Q: What is the target?

A: It is pyridoxamine 5'-phosphate oxidase from Cellulomonas, possibly just one domain of it.

Q: And the site?

A: It spans a helix with exposed alanines and acidic side chains, the following loop, and nearby strands and loops.

Q: I have the sequences of the target and a 94-residue minibinder.

Target: MTGPRSTEQRRQDALYRLGHDVDAWVATTDTDTGTPRLTPLSFLWHDEALLFSTSAGSPTARNLATNPSVQVGIGLTRDVVLVQGTVETLPAISEELGDAFAAKAGFDPRTLSTAYPYFRLMPRTIQVWREEDELAGRWVMRGGVWQ

Starting binder: MKNMSKEDKKLLKKLIKGQDVIAKLLAEVYAKAGEMTPEEVKHKIIDLWMQLNDYYAKLKKDMSEDSKKEIRKVYRSFMQKMMKKYQEYVPRLN

This is the structural model for those sequences.
């Protein structure tokens, strides 16, 4: 009945979650103390990257200002999708991308009274697995390249 | 529809019809929310919004720049209303 998914099936399952799941756990790190932070954020998958926006004054935004290394958990603990990569702060956002983010995330940062920068996560690795028999093949992206 | 070509007015009318369809579908999701998990409700709502956003982007692509400004006002007004209701149901995480 069930065996390990093929790499292609896992890629499609990951893309489905990226396109349809609204929220993800976002892990960031304080560069000076090494203190980790894990917080849920709504996101948009666009152009092979994840887009986030959060308050400029938040601990997450402060961490990202000095440490671009990020992990993102989208799946469940028994239906894993983990993305590791680096973040850049976008200097500007197009009208089209801002509208797409708003529709996907359920709020529009451009309308808020406080600054909500946009952050773009470029994936480097993605792992996808459900059971121990999927551990051996879990890496569906390495070095920014789908396997 | 001020200062719009006939072609661009037709595209704006298509958006308005699409918004009416989406509004009805959203109302049905909210009406049946008790039969689904909160996560299922959230996903259905966002999926409908993403579909409307994609449709809006397609319609806007063929319009003049002045017409794009008008269709943007119509679209954003609709989405702001829908997001206000959504945020009362699903508080913002960000």
């Amino acid at each position: 009945m069930t065996g390990p998914r093929s790499t292609e099936q896992r890629r499609q399952d990951a893309l489905y979650r990226l396109g349809h799941d609204v929220d993800a756990w976002v892990a960031t790190t304080d560069t000076d103390t090494g203190t980790p932070r894990l917080t849920p954020l709504s996101f948009l998958w666009h152009d092979e990257a994840l887009l986030f926006s959060t308050s400029a004054g938040s601990p997450t935004a402060r961490n990202l200002a000095t440490n671009p290394s990020v992990q993102v958990g989208i799946g469940l603990t028994r239906d894993v999708v983990l993305v590791q990569g680096t973040v850049e702060t976008l200097p500007a956002i197009s009208e089209e991308l801002g509208d797409a983010f708003a529709a996907k995330a359920g709020f529009d940062p451009r309308t808020l009274s406080t600054a909500y920068p946009y952050f773009r996560l470029m994936p480097r690795t993605i792992q996808v697995w459900r059971e121990e028999d999927e551990l051996a093949g879990r890496w569906v992206m390495r070095g920014g390249v789908w396997q | 529809m001020k200062n719009m070509s006939k072609e661009d007015k037709k595209l704006l009318k298509k958006l308005i019809k699409g918004q009416d369809v989406i509004a009805k579908l959203l109302a049905e999701v909210y009406a049946k929310a008790g039969e689904m998990t909160p996560e299922e409700v959230k996903h259905k709502i966002i999926d409908l919004w993403m579909q409307l956003n994609d449709y809006y982007a397609k319609l806007k692509k063929d319009m003049s720049e002045d017409s794009k400004k008008e269709i943007r006002k119509v679209y954003r007004s609709f989405m702001q209303k829908m997001m206000k209701k959504y945020q009362e149901y699903v508080p913002r995480l960000n």

What kind of evidence are we discussing?

A: All structures and changes in binding come from computation, not experiment. Each mutant is built on the best binder so far, the current lead, and compared with it.

Q: What happens with R72E and M83K?

A: In the binder's third helix, Arg72 grazes target Glu95, while Met83 rests against target Ala102, Gly106 and Phe107. Predicted binding is greatly reduced, with no reliable placement of the binder. A charge on that nonpolar patch and an acid beside Glu95 could both contribute.

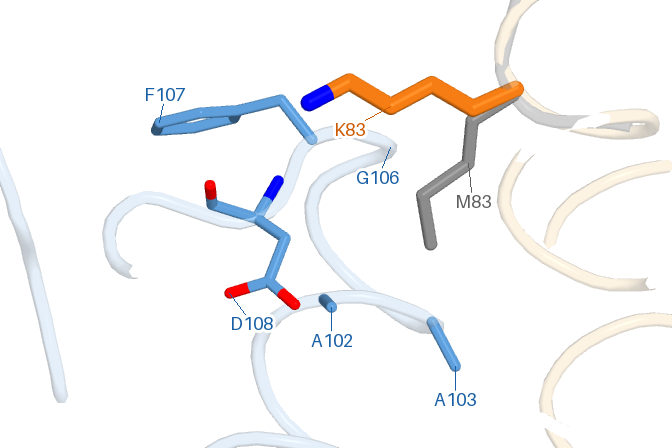
M83K overlaid on the earlier pose near target Ala102, Gly106 and Phe107, with the old side chain gray, the new one orange and target residues blue. Each close-up shows one of several predicted models, with close polar atoms joined by dashes; some don't hold up in repeat predictions, and the text doesn't count them.

Q: What about K42L with Y86I?

A: Lys42, in the second helix, touches target Val22 and forms a salt bridge with Asp23. Tyr86, in the third, lies against target Gly106. The pair is predicted to be very damaging, and the binder's position becomes uncertain. Leucine cannot make the salt bridge, and isoleucine may not reach the glycine.

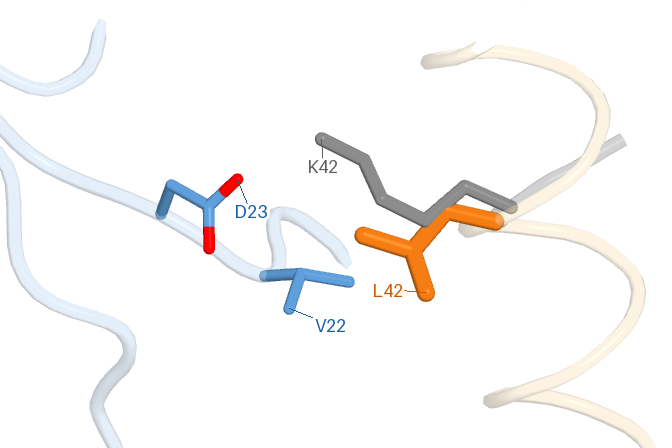
K42L overlaid on the earlier pose beside target Val22 and Asp23.

Q: How do M50W and N94M fare?

A: Met50, in the second helix, contacts target Ala103 and Lys104. The C-terminal Asn94 nestles against target Leu41, Ser42 and Phe107, and hydrogen-bonds with Ser42, Ser53 and Tyr116. This mutant underperforms in silico. Trp50 meets target Leu44, Ala100 and Lys104, but Met94 only brushes Thr39. Losing the terminal hydrogen bonds probably outweighs anything the tryptophan adds.

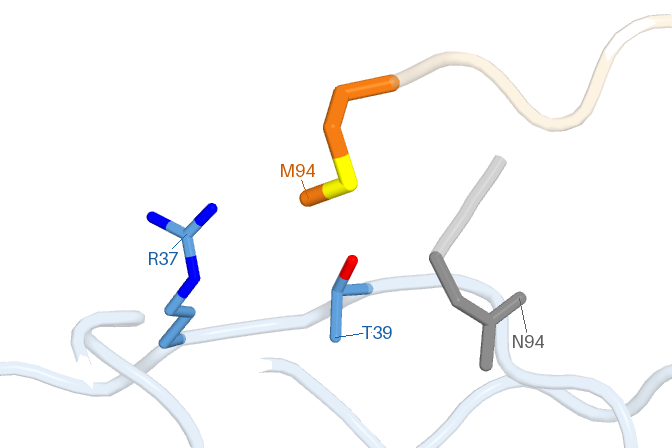
N94M near target Arg37 and Thr39, with the old binder overlaid on the new pose.

Q: What do M83F and R92P do?

A: Met83 covers target Ala102, Gly106 and Phe107, and Arg92, in the binder's tail, also leans on Phe107. Predicted binding is improved, making this the current lead. Phe83 keeps the methionine's partners and adds Ala103, while Pro92 makes no lasting contact. A flat ring plausibly suits the exposed surface around alanine and glycine, and proline may stiffen the tail, but their contributions cannot be separated.

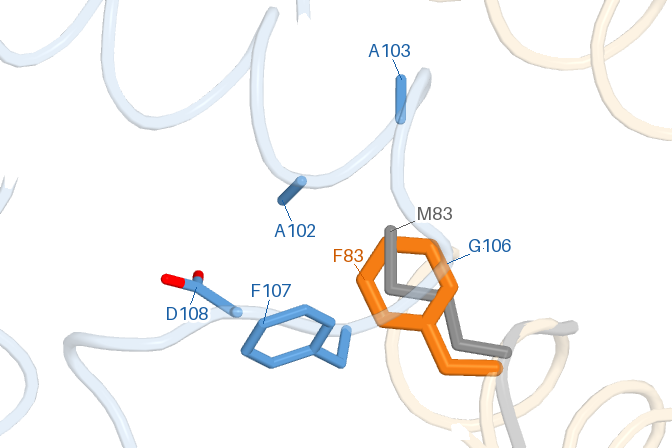
M83F beside target Ala102, Ala103, Gly106 and Phe107.

Q: What comes of Y56A and Y75H?

A: Both tyrosines face target Asp99, Tyr56 lightly from the second helix and Tyr75 more closely from the third. The change is computed to be strongly unfavorable. Ala56 is out of contact and His75 scarcely reaches Asp99. Binder Trp49 and Tyr86 also lose target Gly106, suggesting that shrinking these rings disturbs how both helices sit.

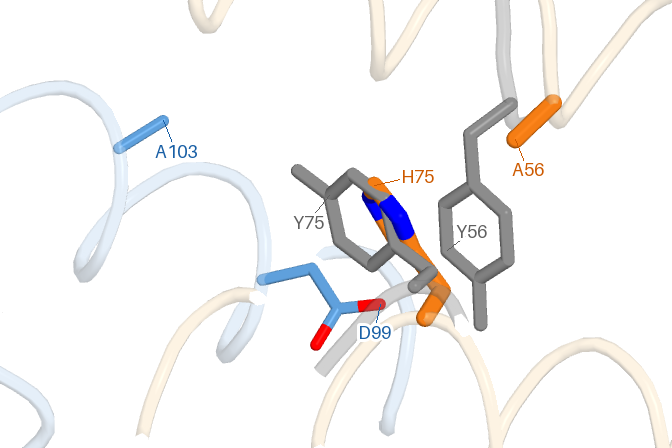
Y75H and Y56A near target Asp99 and Ala103.

Q: And K42V with Y56R?

A: In this lead, Lys42 pairs with target Asp23 and Tyr56 skims target Asp99. The mutant underperforms badly in silico and has no dependable bound arrangement. Arginine might seem suited to Asp99, but any benefit may be swamped by losing the salt bridge or the tyrosine ring.

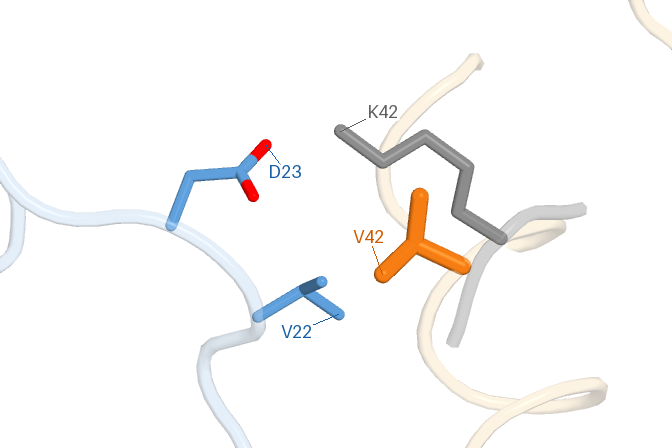
K42V overlaid on the earlier pose next to target Val22 and Asp23.

Q: What is the effect of N53M and M79V?

A: Asn53 and Met79 flank target Ala103 from the second and third helices. Predicted binding is sharply reduced. The binder shifts, leaving Met53 just touching target Ala100 and Val79 just touching Ala103. Binder Glu39 gains a salt bridge to target Arg17, but Lys42 loses its own to Asp23. Altered packing around Ala103 may unseat the helices.

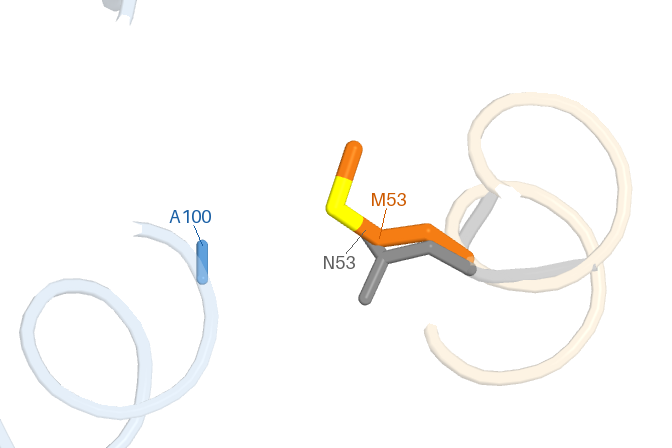
N53M near target Ala100, with the old binder overlaid on the new pose.

Q: How about H43Q and Y75F?

A: His43, in the second helix, lightly touches target His20, Asp21 and Val22, and Tyr75 lies against target Asp99. Together the mutations are computed to be unfavorable. Gln43 gains a hydrogen bond to Asp21, but Phe75 lets go of Asp99 and binder Ile46 loses Val22. The tyrosine hydroxyl may matter beside that acidic residue.

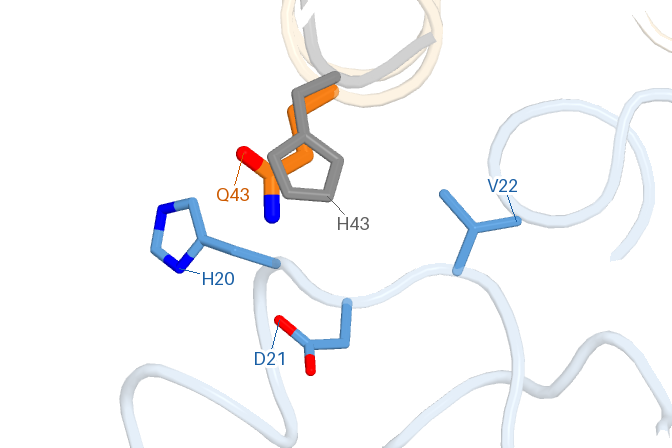
H43Q beside target His20, Asp21 and Val22.

Q: What happens with H43K and W49Y?

A: His43 again only grazes target His20 through Val22, while Trp49, in the same helix, covers target Ala103 and Gly106. This mutant outperforms in silico and becomes the current lead, retaining M83F and R92P. Lys43 forms a salt bridge with Asp21, despite the like charge of nearby target Arg17, and Tyr49 keeps both of the tryptophan's contacts. The new charge pair is a plausible reason, though tyrosine may also help.

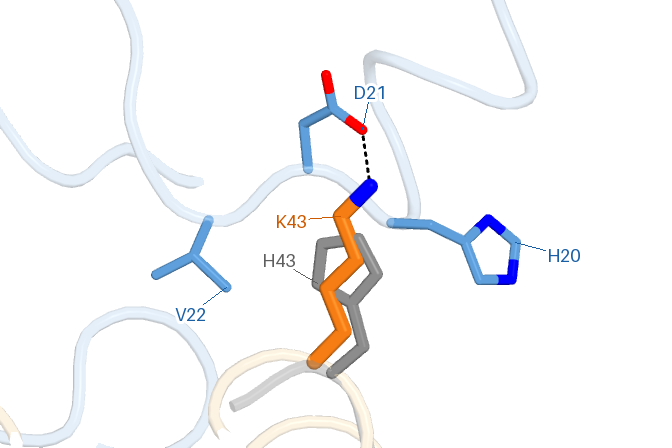
H43K beside target His20, Asp21 and Val22.

Q: What about K60L and L93N?

A: Lys60, in the second helix, makes a salt bridge with target Glu96. Leu93, in the tail, sits against target Asp23 and Pro40. Predicted binding is severely reduced, and no trustworthy complex emerges. The mutant gives up both a charge pair and a nonpolar side chain, and this comparison alone cannot apportion the cost.

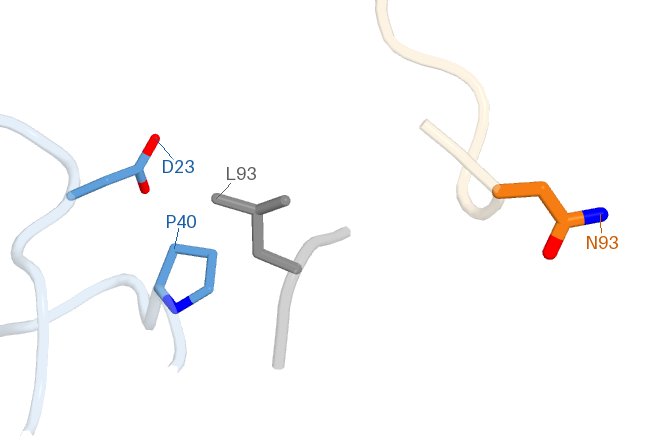
L93N overlaid on the earlier pose near target Asp23 and Pro40.

Q: How do N53F and M82Q fare?

A: Asn53 touches target Ala103, whereas Met82, in the third helix, has no regular partner on the target. The combination is predicted to be highly damaging. Neither new side chain holds a contact, and binder Tyr49 loses target Gly106 while Asn94 loses its hydrogen bond to Tyr116. Glutamine might disturb the binder's own packing, but the contacts do not establish a cause.

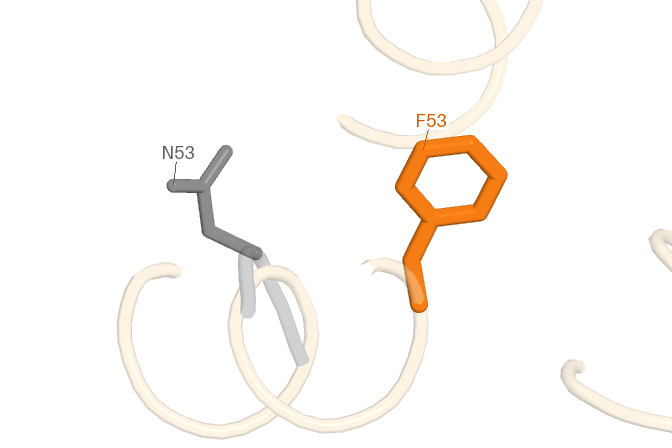
N53F, with the old binder overlaid on the new pose and no target residue near enough to draw.

Q: And K43N with L93N?

A: Lys43 pairs with target Asp21, and Leu93 contacts target Asp23 and Pro40. This pairing is computed to be unfavorable. Asn43 merely brushes Val22, and Asn93 keeps only Pro40. The missing salt bridge is a likely cost, since a short, neutral amide cannot replace lysine's reach or charge.

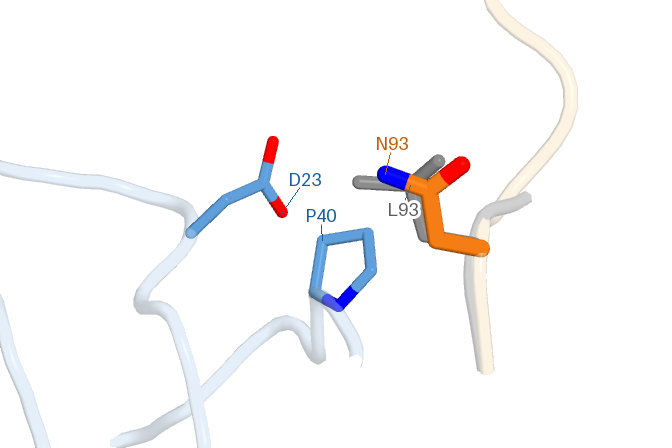
L93N beside target Asp23 and Pro40.

Q: What do N53F and N94Q do?

A: Asn53 meets target Ala103, and Asn94 holds the terminal hydrogen bonds to target Ser42, Ser53 and Tyr116. Predicted binding is essentially unchanged, so the current lead stays. Phe53 spreads across target Asp99, Ala100 and Ala103, while Gln94 hydrogen-bonds with Thr54 and Tyr116. Gains and losses may balance, with glutamine preserving polar contacts that methionine did not.

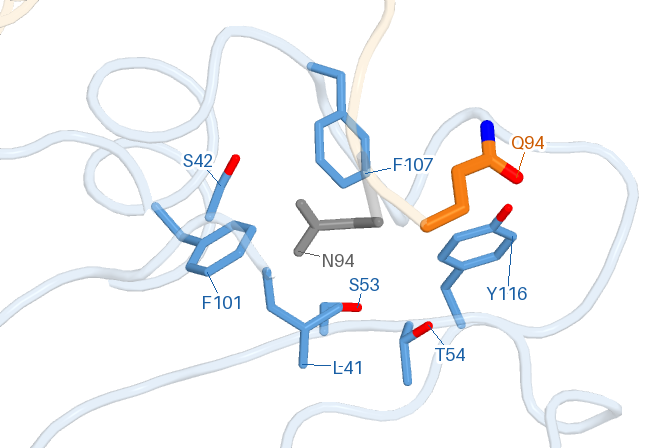
N94Q among target Leu41, Ser42, Ser53, Thr54, Phe107 and Tyr116.

Q: What about N53F with L93N?

A: The original residues touch target Ala103 and target Asp23 and Pro40, respectively. The pair is predicted to be tolerated, without displacing the current lead. Phe53 again covers Asp99, Ala100 and Ala103, and Asn93 retains Pro40. Unless the two compensate for each other, this points to M82Q, K60L and K43N as the larger liabilities in their earlier pairings.

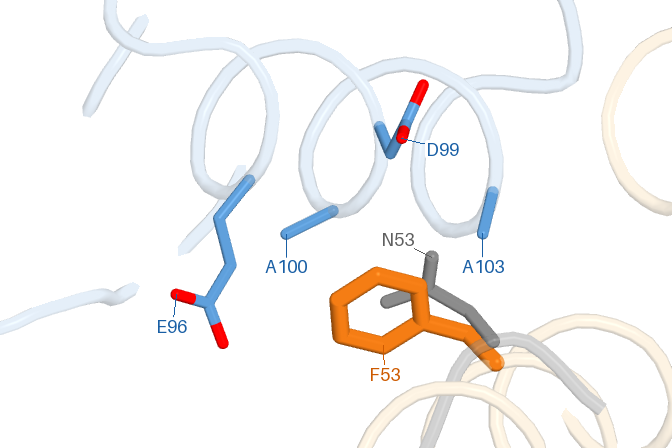
N53F near target Glu96, Asp99, Ala100 and Ala103.

Q: What comes of K43H and R76N?

A: Lys43 pairs with target Asp21. Arg76, in the third helix, bridges target Glu95 and Asp99, though it lies near positively charged Arg110. The mutant underperforms in silico. His43 returns to glancing contacts, and Asn76 disengages. Binder Arg72 picks up Asp99 and Lys60 switches from Glu96 to Glu95, apparently without making up for the lost salt bridges.

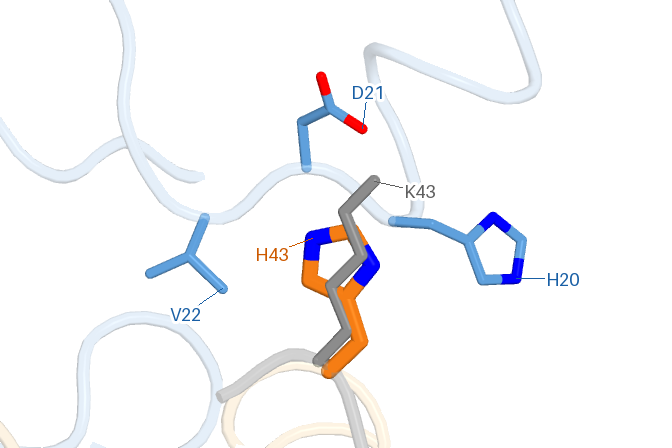
K43H beside target His20, Asp21 and Val22.

Q: How about M79H and F83Y?

A: Met79 has no persistent target contact in this lead, while Phe83 covers target Ala102, Ala103, Gly106 and Phe107. These mutations are computed to be very unfavorable. His79 makes no stable contact either. Tyr83 hydrogen-bonds to the backbone of both alanines but loses Phe107. The hydroxyl may displace the ring, or histidine may disrupt packing within the binder.

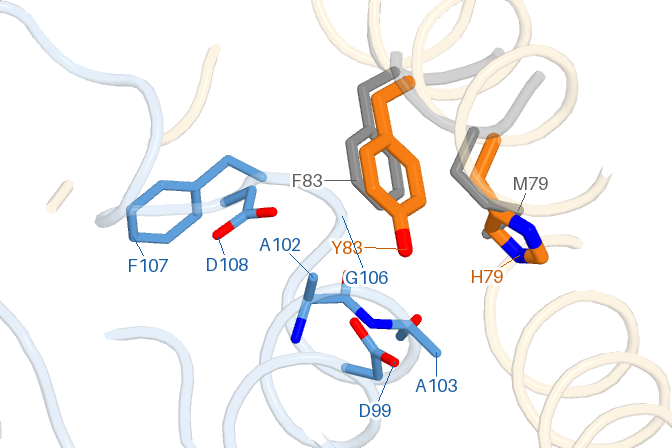
F83Y and M79H near target Asp99, Ala102, Ala103, Gly106 and Phe107.

Q: Which design comes out best overall?

A: The one carrying H43K, W49Y, M83F and R92P. Its predicted binding is greatly improved over the start, and its interface is modelled with confidence.

Final binder: MKNMSKEDKKLLKKLIKGQDVIAKLLAEVYAKAGEMTPEEVKKKIIDLYMQLNDYYAKLKKDMSEDSKKEIRKVYRSFMQKMFKKYQEYVPPLN

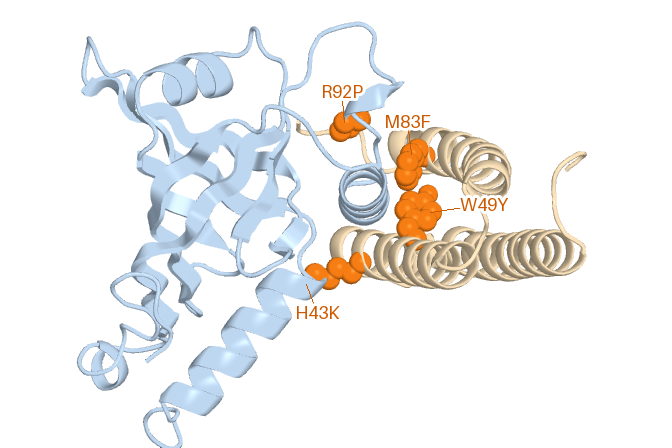
The final complex, with the target pale blue, the binder pale orange and side chains that differ from the start as orange spheres.

Q: What does this target want from a binder?

A: The predictions favor aromatic cover over target Ala102, Ala103, Gly106 and Phe107, supplied by binder Phe83, Tyr49 and Tyr86. Around that patch, they favor positive side chains facing target acids: Lys42 at Asp23, Lys43 at Asp21, Lys60 at Glu96, and Arg76 at Glu95 and Asp99. They also favor tyrosines at binder positions 56 and 75 and a hydrogen-bonding amide at 94, while 53 and 93 allow some variation.

Since the mutations come in pairs, individual attributions remain inferences. Still, the predictions argue against removing those salt bridges, putting a charge or hydroxyl at binder position 83, or replacing Met79 and Met82, which may support the binder's fold despite making no steady target contact in the final design.